Tuning a minibinder against an archaeal protein

The target is an NADH:ubiquinone oxidoreductase-like 20kDa subunit domain-containing protein from Sulfolobaceae.

Target sequence: MDYCEVLEKVLKSNVVWIEAQSCSGESVSILKSGCKALDEMFFQSSPFKIFSLMCAEKSGLEYLKDVLSQEDFILVIEGAIPKDERLCYVGDMTCNELIMRLSQKAKAIIAVGSCAVNGGIIRELGYMGVREFLGKPVYEVPGCPASDKMMIAMIYQALAGGKP

Starting binder, 64 residues: NHMLREVRRIVANRHEYFSPFEIRLARFYAIDLLAHTSDPARKREYKSNIRILREMYIEARENQ

This is the structural model for those sequences.
């Protein structure tokens, strides 16, 4: 299947993409693909949502309400999760609590990039991957950065159901 | 390099107040710098900066 055909199906699906402590900008690589489906996403409402936890410091309660209102979605996590939860907040909620709540609602969870898989280059600085944080298996796409083709293929596979 | 200057400025003035957002952005810059260097001396500097920025962030949240 052509990359842009798969991307189109992914962009029409309920995906919640969380940018935690990102090392490599995996979400940016998908948004720069040049596929026609991205043009349609800008002109039409799309269920595919990207939430940057870096920017959440300023957005507060409205950002948190928007993120927590998502239902029936695939959760994609880019970036590492701090072992010390005091290192990241969305309003008054830690990023760790937010990710935990989303993980309990999600139909499937995908860690993209080495930082999200195992902490990557910042593991020694007190960061961990998603599987370690959640204590359960998740889909994983390693790399620094992870390949956009591999990320899209994994999301598509998760939409079809199956175990990581 | 704007990212490096900002990281160094904030770390050098670590006892002054910076908002949690400013510190978090500097931490993002420092991690990006770490990801794109092979120079051991620069790696040591960036890791040190990240450790400092982590402590600064916690303090800024407590004083917010």
């Amino acid at each position: 299947m052509d990359y842009c055909e798969v991307l189109e199906k992914v962009l029409k699906s309920n995906v919640v993409w969380i940018e935690a402590q990102s090392c490599s900008g995996e979400s940016v690589s998908i948004l720069k693909s040049g596929c026609k489906a991205l043009d349609e996403m800008f002109f039409q409402s799309s269920p595919f949502k990207i939430f940057s936890l870096m920017c959440a410091e300023k957005s507060g309660l409205e950002y948190l309400k928007d993120v927590l209102s998502q239902e029936d979605f695939i959760l994609v996590i880019e970036g590492a999760i701090p072992k010390d939860e005091r290192l990241c907040y969305v309003g008054d909620m830690t990023c760790n609590e937010l990710i935990m709540r989303l993980s309990q609602k999600a139909k499937a969870i995908i860690a993209v990039g080495s930082c999200a898989v195992n902490g990557g280059i910042i593991r020694e600085l007190g960061y961990m991957g998603v599987r370690e944080f959640l204590g359960k298996p998740v889909y994983e796409v390693p790399g620094c950065p992870a390949s956009d083709k591999m990320m899209i293929a994994m999301i598509y596979q998760a939409l079809a159901g199956g175990k990581p | 390099n704007h990212m490096l200057r900002e990281v160094r400025r904030i770390v050098a003035n670590r006892h002054e107040y910076f908002s949690p957002f400013e510190i978090r952005l500097a931490r993002f810059y420092a991690i990006d710098l770490l990801a794109h260097t092979s120079d051991p001396a620069r790696k040591r500097e960036y890791k040190s900066n990240i450790r400092i920025l982590r402590e600064m962030y916690i303090e800024a949240r407590e004083n917010q």

Every structure and outcome here comes from a prediction model, and none is an experimental measurement.

We begin with R61H, which ranks higher than the starting design. In the binder's third helix, the arginine forms a salt bridge with target E57, hydrogen bonds to the backbone of target G91 and leans against target Y89. Histidine keeps only the Y89 contact in this model. Losing polar bonds would not ordinarily help, so perhaps a compact ring sits beside Y89 at less cost than a long, flexible chain. R61H becomes the baseline.

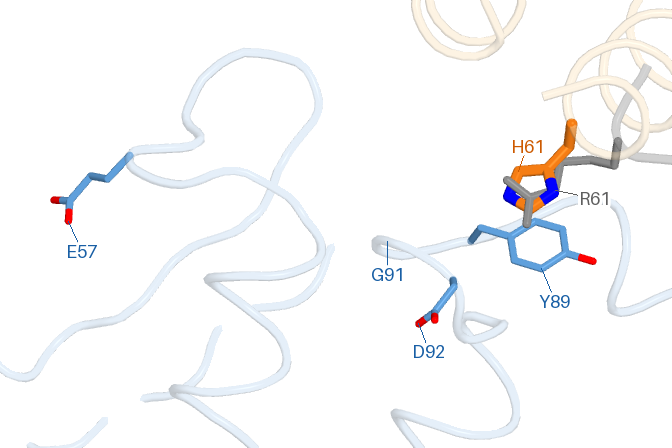
R61H near target E57, Y89 and G91, with the old side chain in gray, the new one in orange and target residues in blue. In every panel, a dashed line is a polar contact in that particular model; the description keeps to bonds found in a majority of the models.

One turn back along that helix, Y57R scores far below the baseline. The binder's tyrosine lies along the target's L87, C88 and Y89 and hydrogen bonds to the backbone of Y89. With arginine, the model cannot place the binder reliably, so we have no new contacts to read. A flexible, charged chain is probably a poor substitute for a flat ring on this surface.

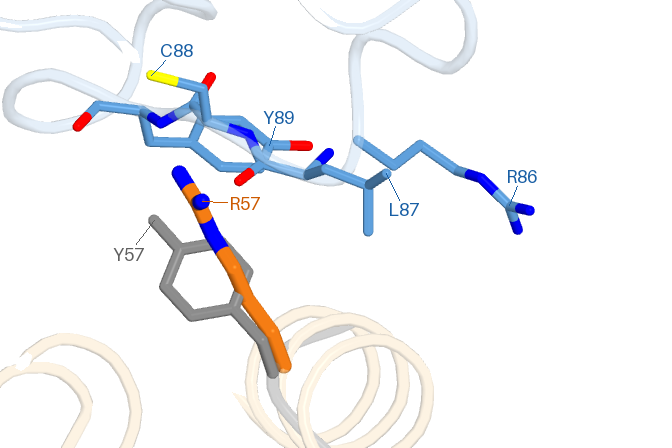
Y57R laid onto the baseline pose, beside target R86, L87, C88 and Y89.

With K47Y, predicted affinity is much lower. The lysine, also in the third helix, pairs with target E124 and touches target L125. Tyrosine reaches both, but offers E124 a neutral hydrogen bond in place of the salt bridge. Elsewhere, binder R24 loses its bond to the backbone of target Y89. The likely lesson is that this acidic spot prefers a positive partner.

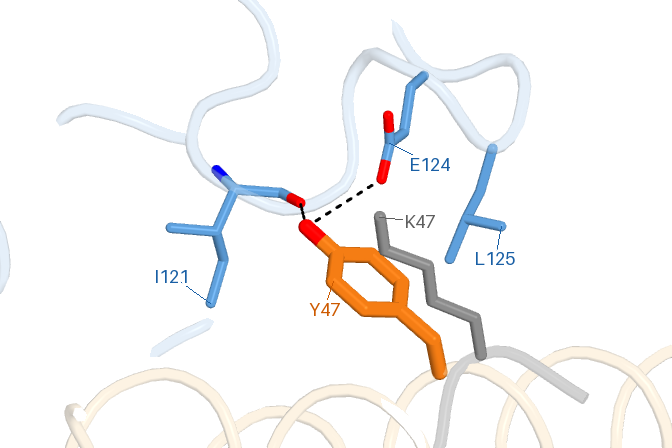
K47Y with target I121, E124 and L125.

Next comes Y57W, and the calculation strongly disfavors it. The tyrosine's fit along target L87 to Y89 gives way to a complex too uncertain to interpret. Tryptophan is still aromatic, but it is bulkier and holds its hydrogen bond donor in a different place, so aromatic character alone seems insufficient.

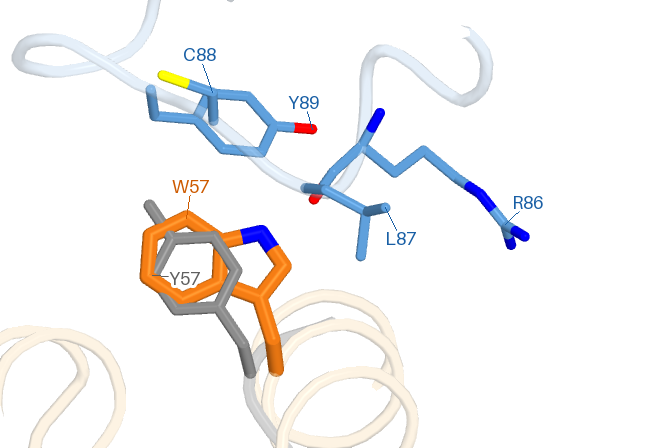
Y57W superimposed on the baseline pose, with target R86 through Y89.

R54P underperforms badly in silico. This arginine in the third helix rests against target L87 and Y127 and hydrogen bonds to the backbone of target L125. Proline retains just the L87 contact. It also lacks the amide hydrogen that a helix needs, and strain in a helix carrying so much of the interface is the most plausible cause.

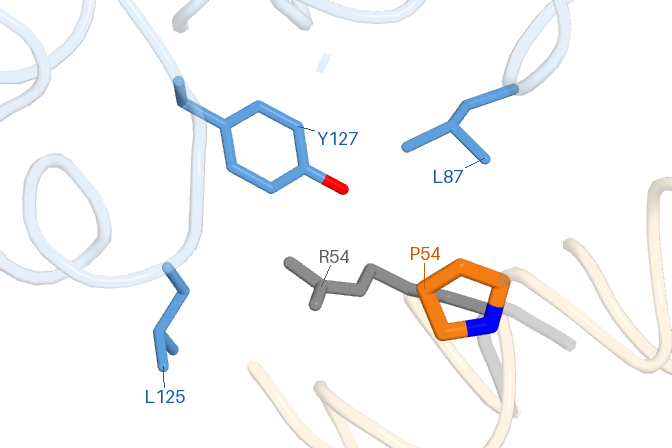
R54P among target L87, L125 and Y127.

Moving to the binder's second helix, I31Y ranks lower than the baseline. Isoleucine nestles among the target's Q21, C23, I121 and I122. Tyrosine gives up I121, extends to L125 and Y127, and hydrogen bonds to Y127, while binder R27 gains a contact with target L87. The wider reach does not pay off, which suggests that a compact, branched hydrophobe fits this site better.

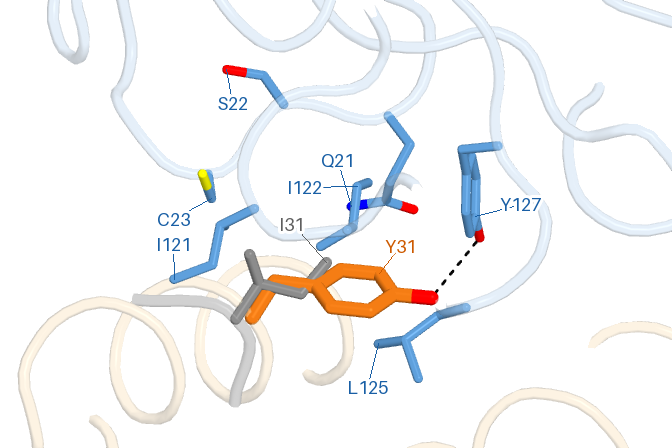
I31Y with target Q21, C23, I121, I122, L125 and Y127.

The calculation favors E16D. This position is in a binder loop, and neither glutamate nor aspartate makes a lasting contact with the target. The visible change lies elsewhere, as binder L25 now meets target M54. The shorter side chain might settle the loop leading into the second helix, but the contacts do not establish a cause. We carry it forward, making the baseline E16D/R61H.

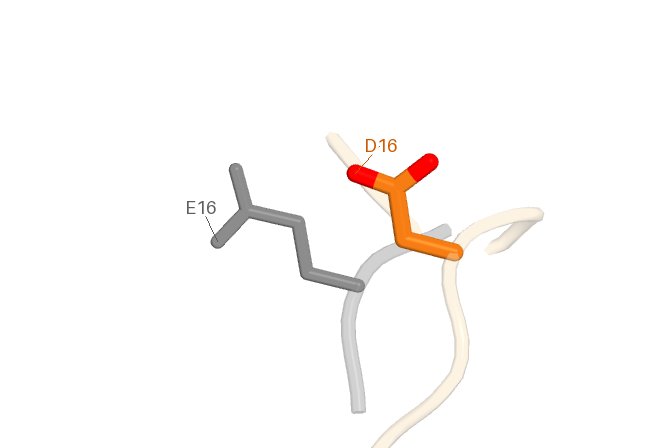
E16D, with no target residue close enough to be drawn.

For R27I, predicted affinity is lower. From the second helix, the arginine hydrogen bonds to target Q21 and to the backbone of target L87. Isoleucine can make neither bond and only grazes Q21. This position appears to need length and a polar tip.

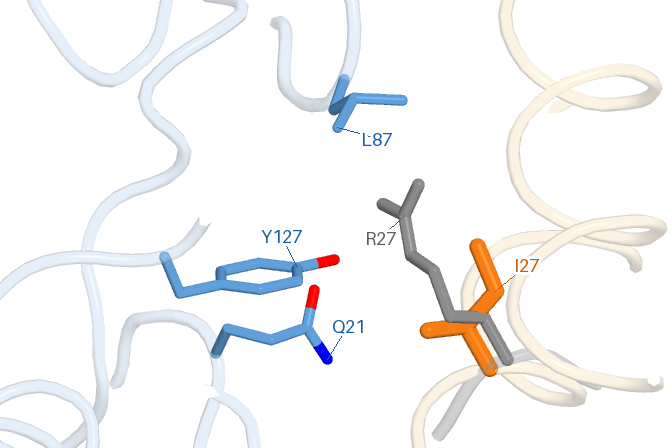
R27I with target Q21, L87 and Y127.

H61R, which restores the starting residue, scores below the baseline. In the current model, the histidine hydrogen bonds to target E57 as well as touching target Y89. Arginine keeps the Y89 contact and recovers its salt bridge to E57 and its bond to the backbone of target G91. The comparison now agrees in both directions, although the contacts alone do not explain why histidine is preferred.

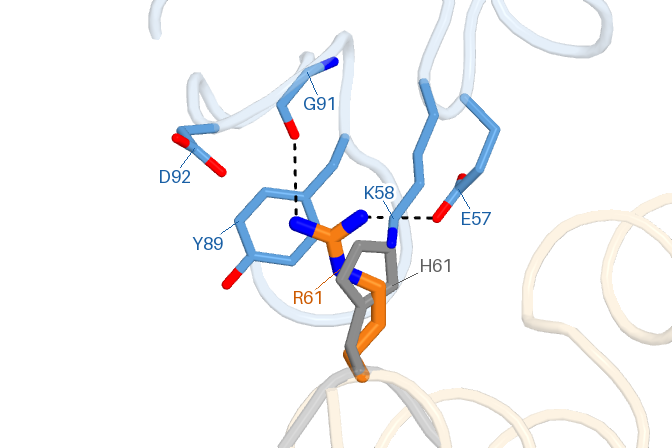
H61R near target E57, K58, Y89 and G91.

The variant I50M underperforms in silico. Both side chains touch target L125 from the third helix, so the differences show up farther away. Binder F21 shifts from target K58 to L53. Binder R24 leaves target M54 and the backbone of L53, and bonds to the backbones of target E19 and A20 instead. The more flexible methionine may let the binder sit a little differently, though that link is uncertain.

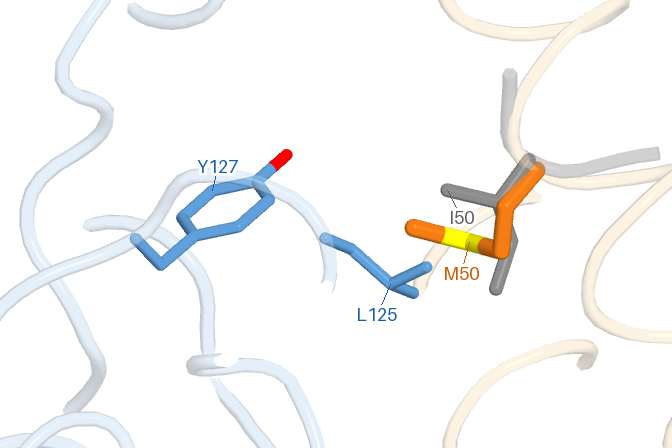
I50M beside target L125 and Y127.

Y57F ranks far lower than the baseline. At this stage the binder's tyrosine touches target E57 and the stretch from R86 to Y89, with hydrogen bonds to E57 and the Y89 backbone. Phenylalanine removes only the hydroxyl, yet the model no longer settles on a trustworthy arrangement. That points to the hydroxyl's bonding as an important part of this anchor.

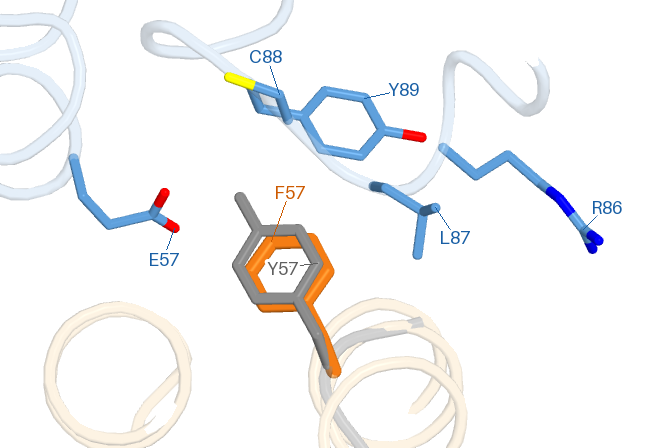
Y57F placed on the baseline pose, with target E57 and R86 through Y89.

Predicted affinity is also far lower for R24M. This arginine in the second helix forms a salt bridge with target E57, hydrogen bonds to the backbones of target L53 and Y89, and lies against target M54. Methionine preserves much of the length but neither the charge nor the donors, and the binder's placement becomes unreliable. The charged head probably helps tie these parts of the target surface to the binder.

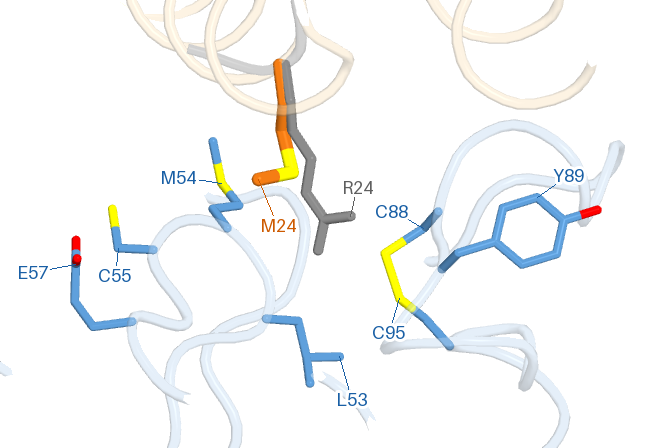
R24M with target L53, M54, E57 and Y89.

R27Y is heavily disfavored by the calculation. Arginine's bonds to target Q21 and the L87 backbone are at stake again, and this time no dependable complex emerges. Tyrosine has a polar tip, but its rigid ring presumably cannot follow the same path. Together with the isoleucine result, this argues for a long, flexible hydrogen bond donor.

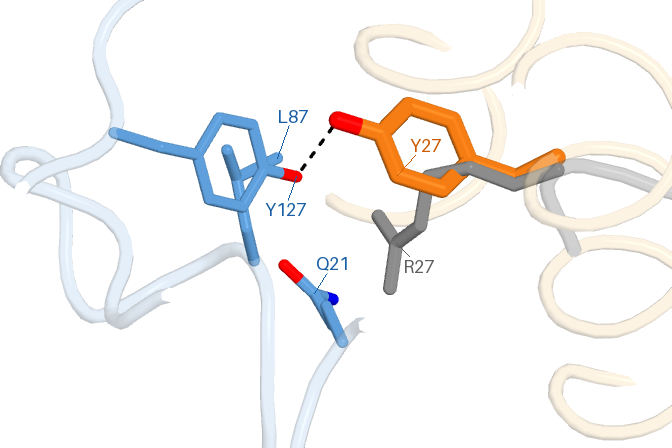
R27Y overlaid on the baseline pose, near target Q21, L87 and Y127.

With Y57H, the design scores well below the baseline, by a large margin. The model cannot dock it with any certainty, so we cannot see what survives of the tyrosine's contacts with target E57 and R86 through Y89. Histidine is both aromatic and polar, but it is shorter. Taking arginine, tryptophan, phenylalanine and histidine together, the site seems to require a ring of tyrosine's size with a hydroxyl at its far end.

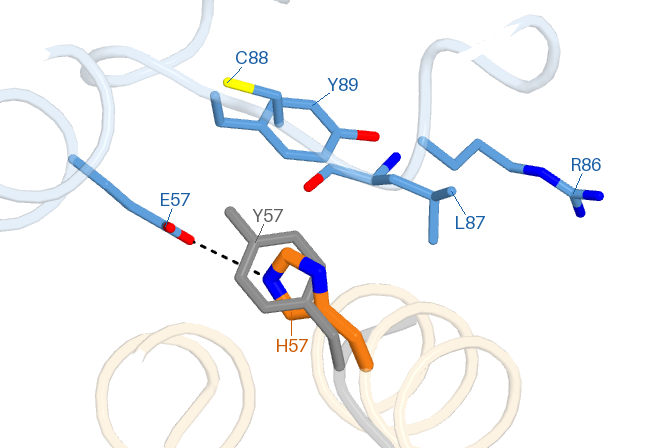
Y57H set onto the baseline pose, with target E57 and R86 through Y89.

Now R54Q, which greatly outperforms the baseline in silico. The arginine touches target L87 and hydrogen bonds to the backbone of target L125. Glutamine keeps both, and also rests against target Y127 and hydrogen bonds to it. Nearby, binder R27 switches a hydrogen bond from target Q21 to Y127. A smaller, uncharged residue that still suits a helix may fit this space more easily. The baseline becomes E16D/R54Q/R61H.

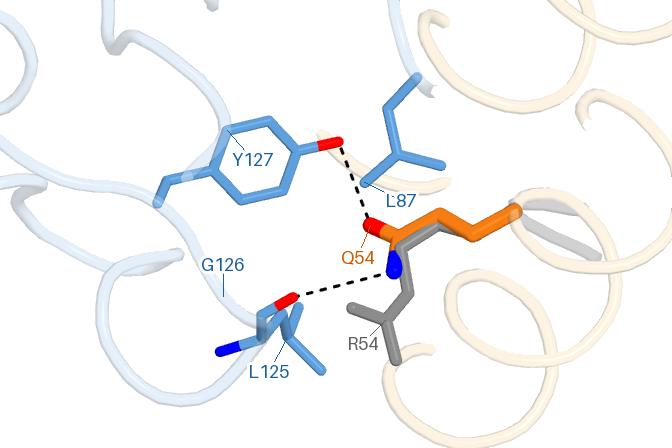
R54Q with target L87, L125, G126 and Y127.

At the same position, Q54I ranks about level with the baseline. Isoleucine keeps the contact with target L87 but loses Y127 and the bond to the L125 backbone, while binder R24 picks up a contact with target C88. Glutamine's hydrogen bonds therefore look dispensable, and its advantage may come mainly from shedding arginine's length or charge. With no clear gain, glutamine stays.

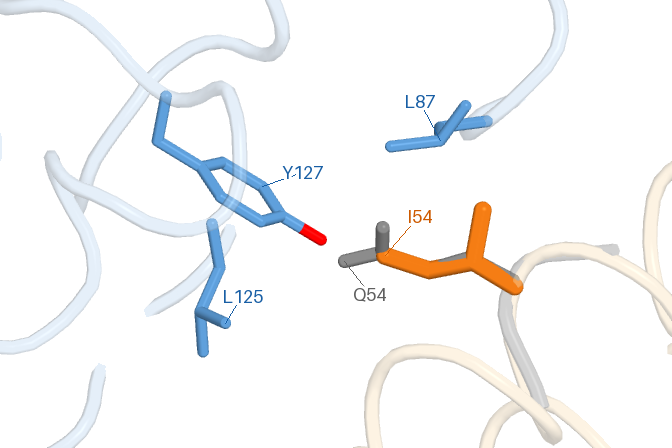
Q54I beside target L87, L125 and Y127.

The best design overall is thus E16D/R54Q/R61H, which ranks far higher than the start and has a confidently predicted interface.

Final sequence: NHMLREVRRIVANRHDYFSPFEIRLARFYAIDLLAHTSDPARKREYKSNIRILQEMYIEAHENQ

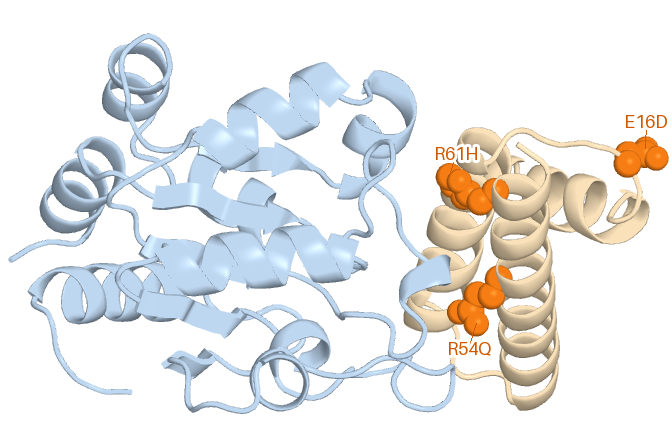
The final complex, with the target in pale blue, the binder in pale orange and the side chains that differ from the start as orange spheres.

So what does this target want? The predictions favor a binder whose second and third helices span the target's M54 and E57, its stretch from R86 to Y89, and its loop from I121 to Y127. The clearest anchor is binder Y57, where every replacement tried undermines the modelled complex. Arginine is favored at binder positions 24 and 27. R27 reaches the backbone of target L87 and the side chain of Y127. R24 shows only its contact with target M54 in the final model, so its exact polar role is less certain. Binder K47 supplies a positive charge for target E124.

For the hydrophobic contacts, the calculation prefers isoleucine at binder position 31, facing target C23 and I122, and at position 50, facing target L125. Binder F21, L25, F28, L34 and I58 also line the interface, and R51 and E62 pair with target E124 and R86, but none of these is tested by mutation. At binder position 54 the predictions favor a medium-sized, uncharged side chain, either glutamine or isoleucine. They also favor histidine over arginine at 61, and aspartate over glutamate in the loop at 16.

They disfavor proline within the third helix, tyrosine at binder positions 27, 31 and 47, and nonpolar replacements for R24 or R27. Above all, additional contacts do not guarantee a higher predicted affinity, and the size and shape of each side chain appear to matter as much as the bonds it can make.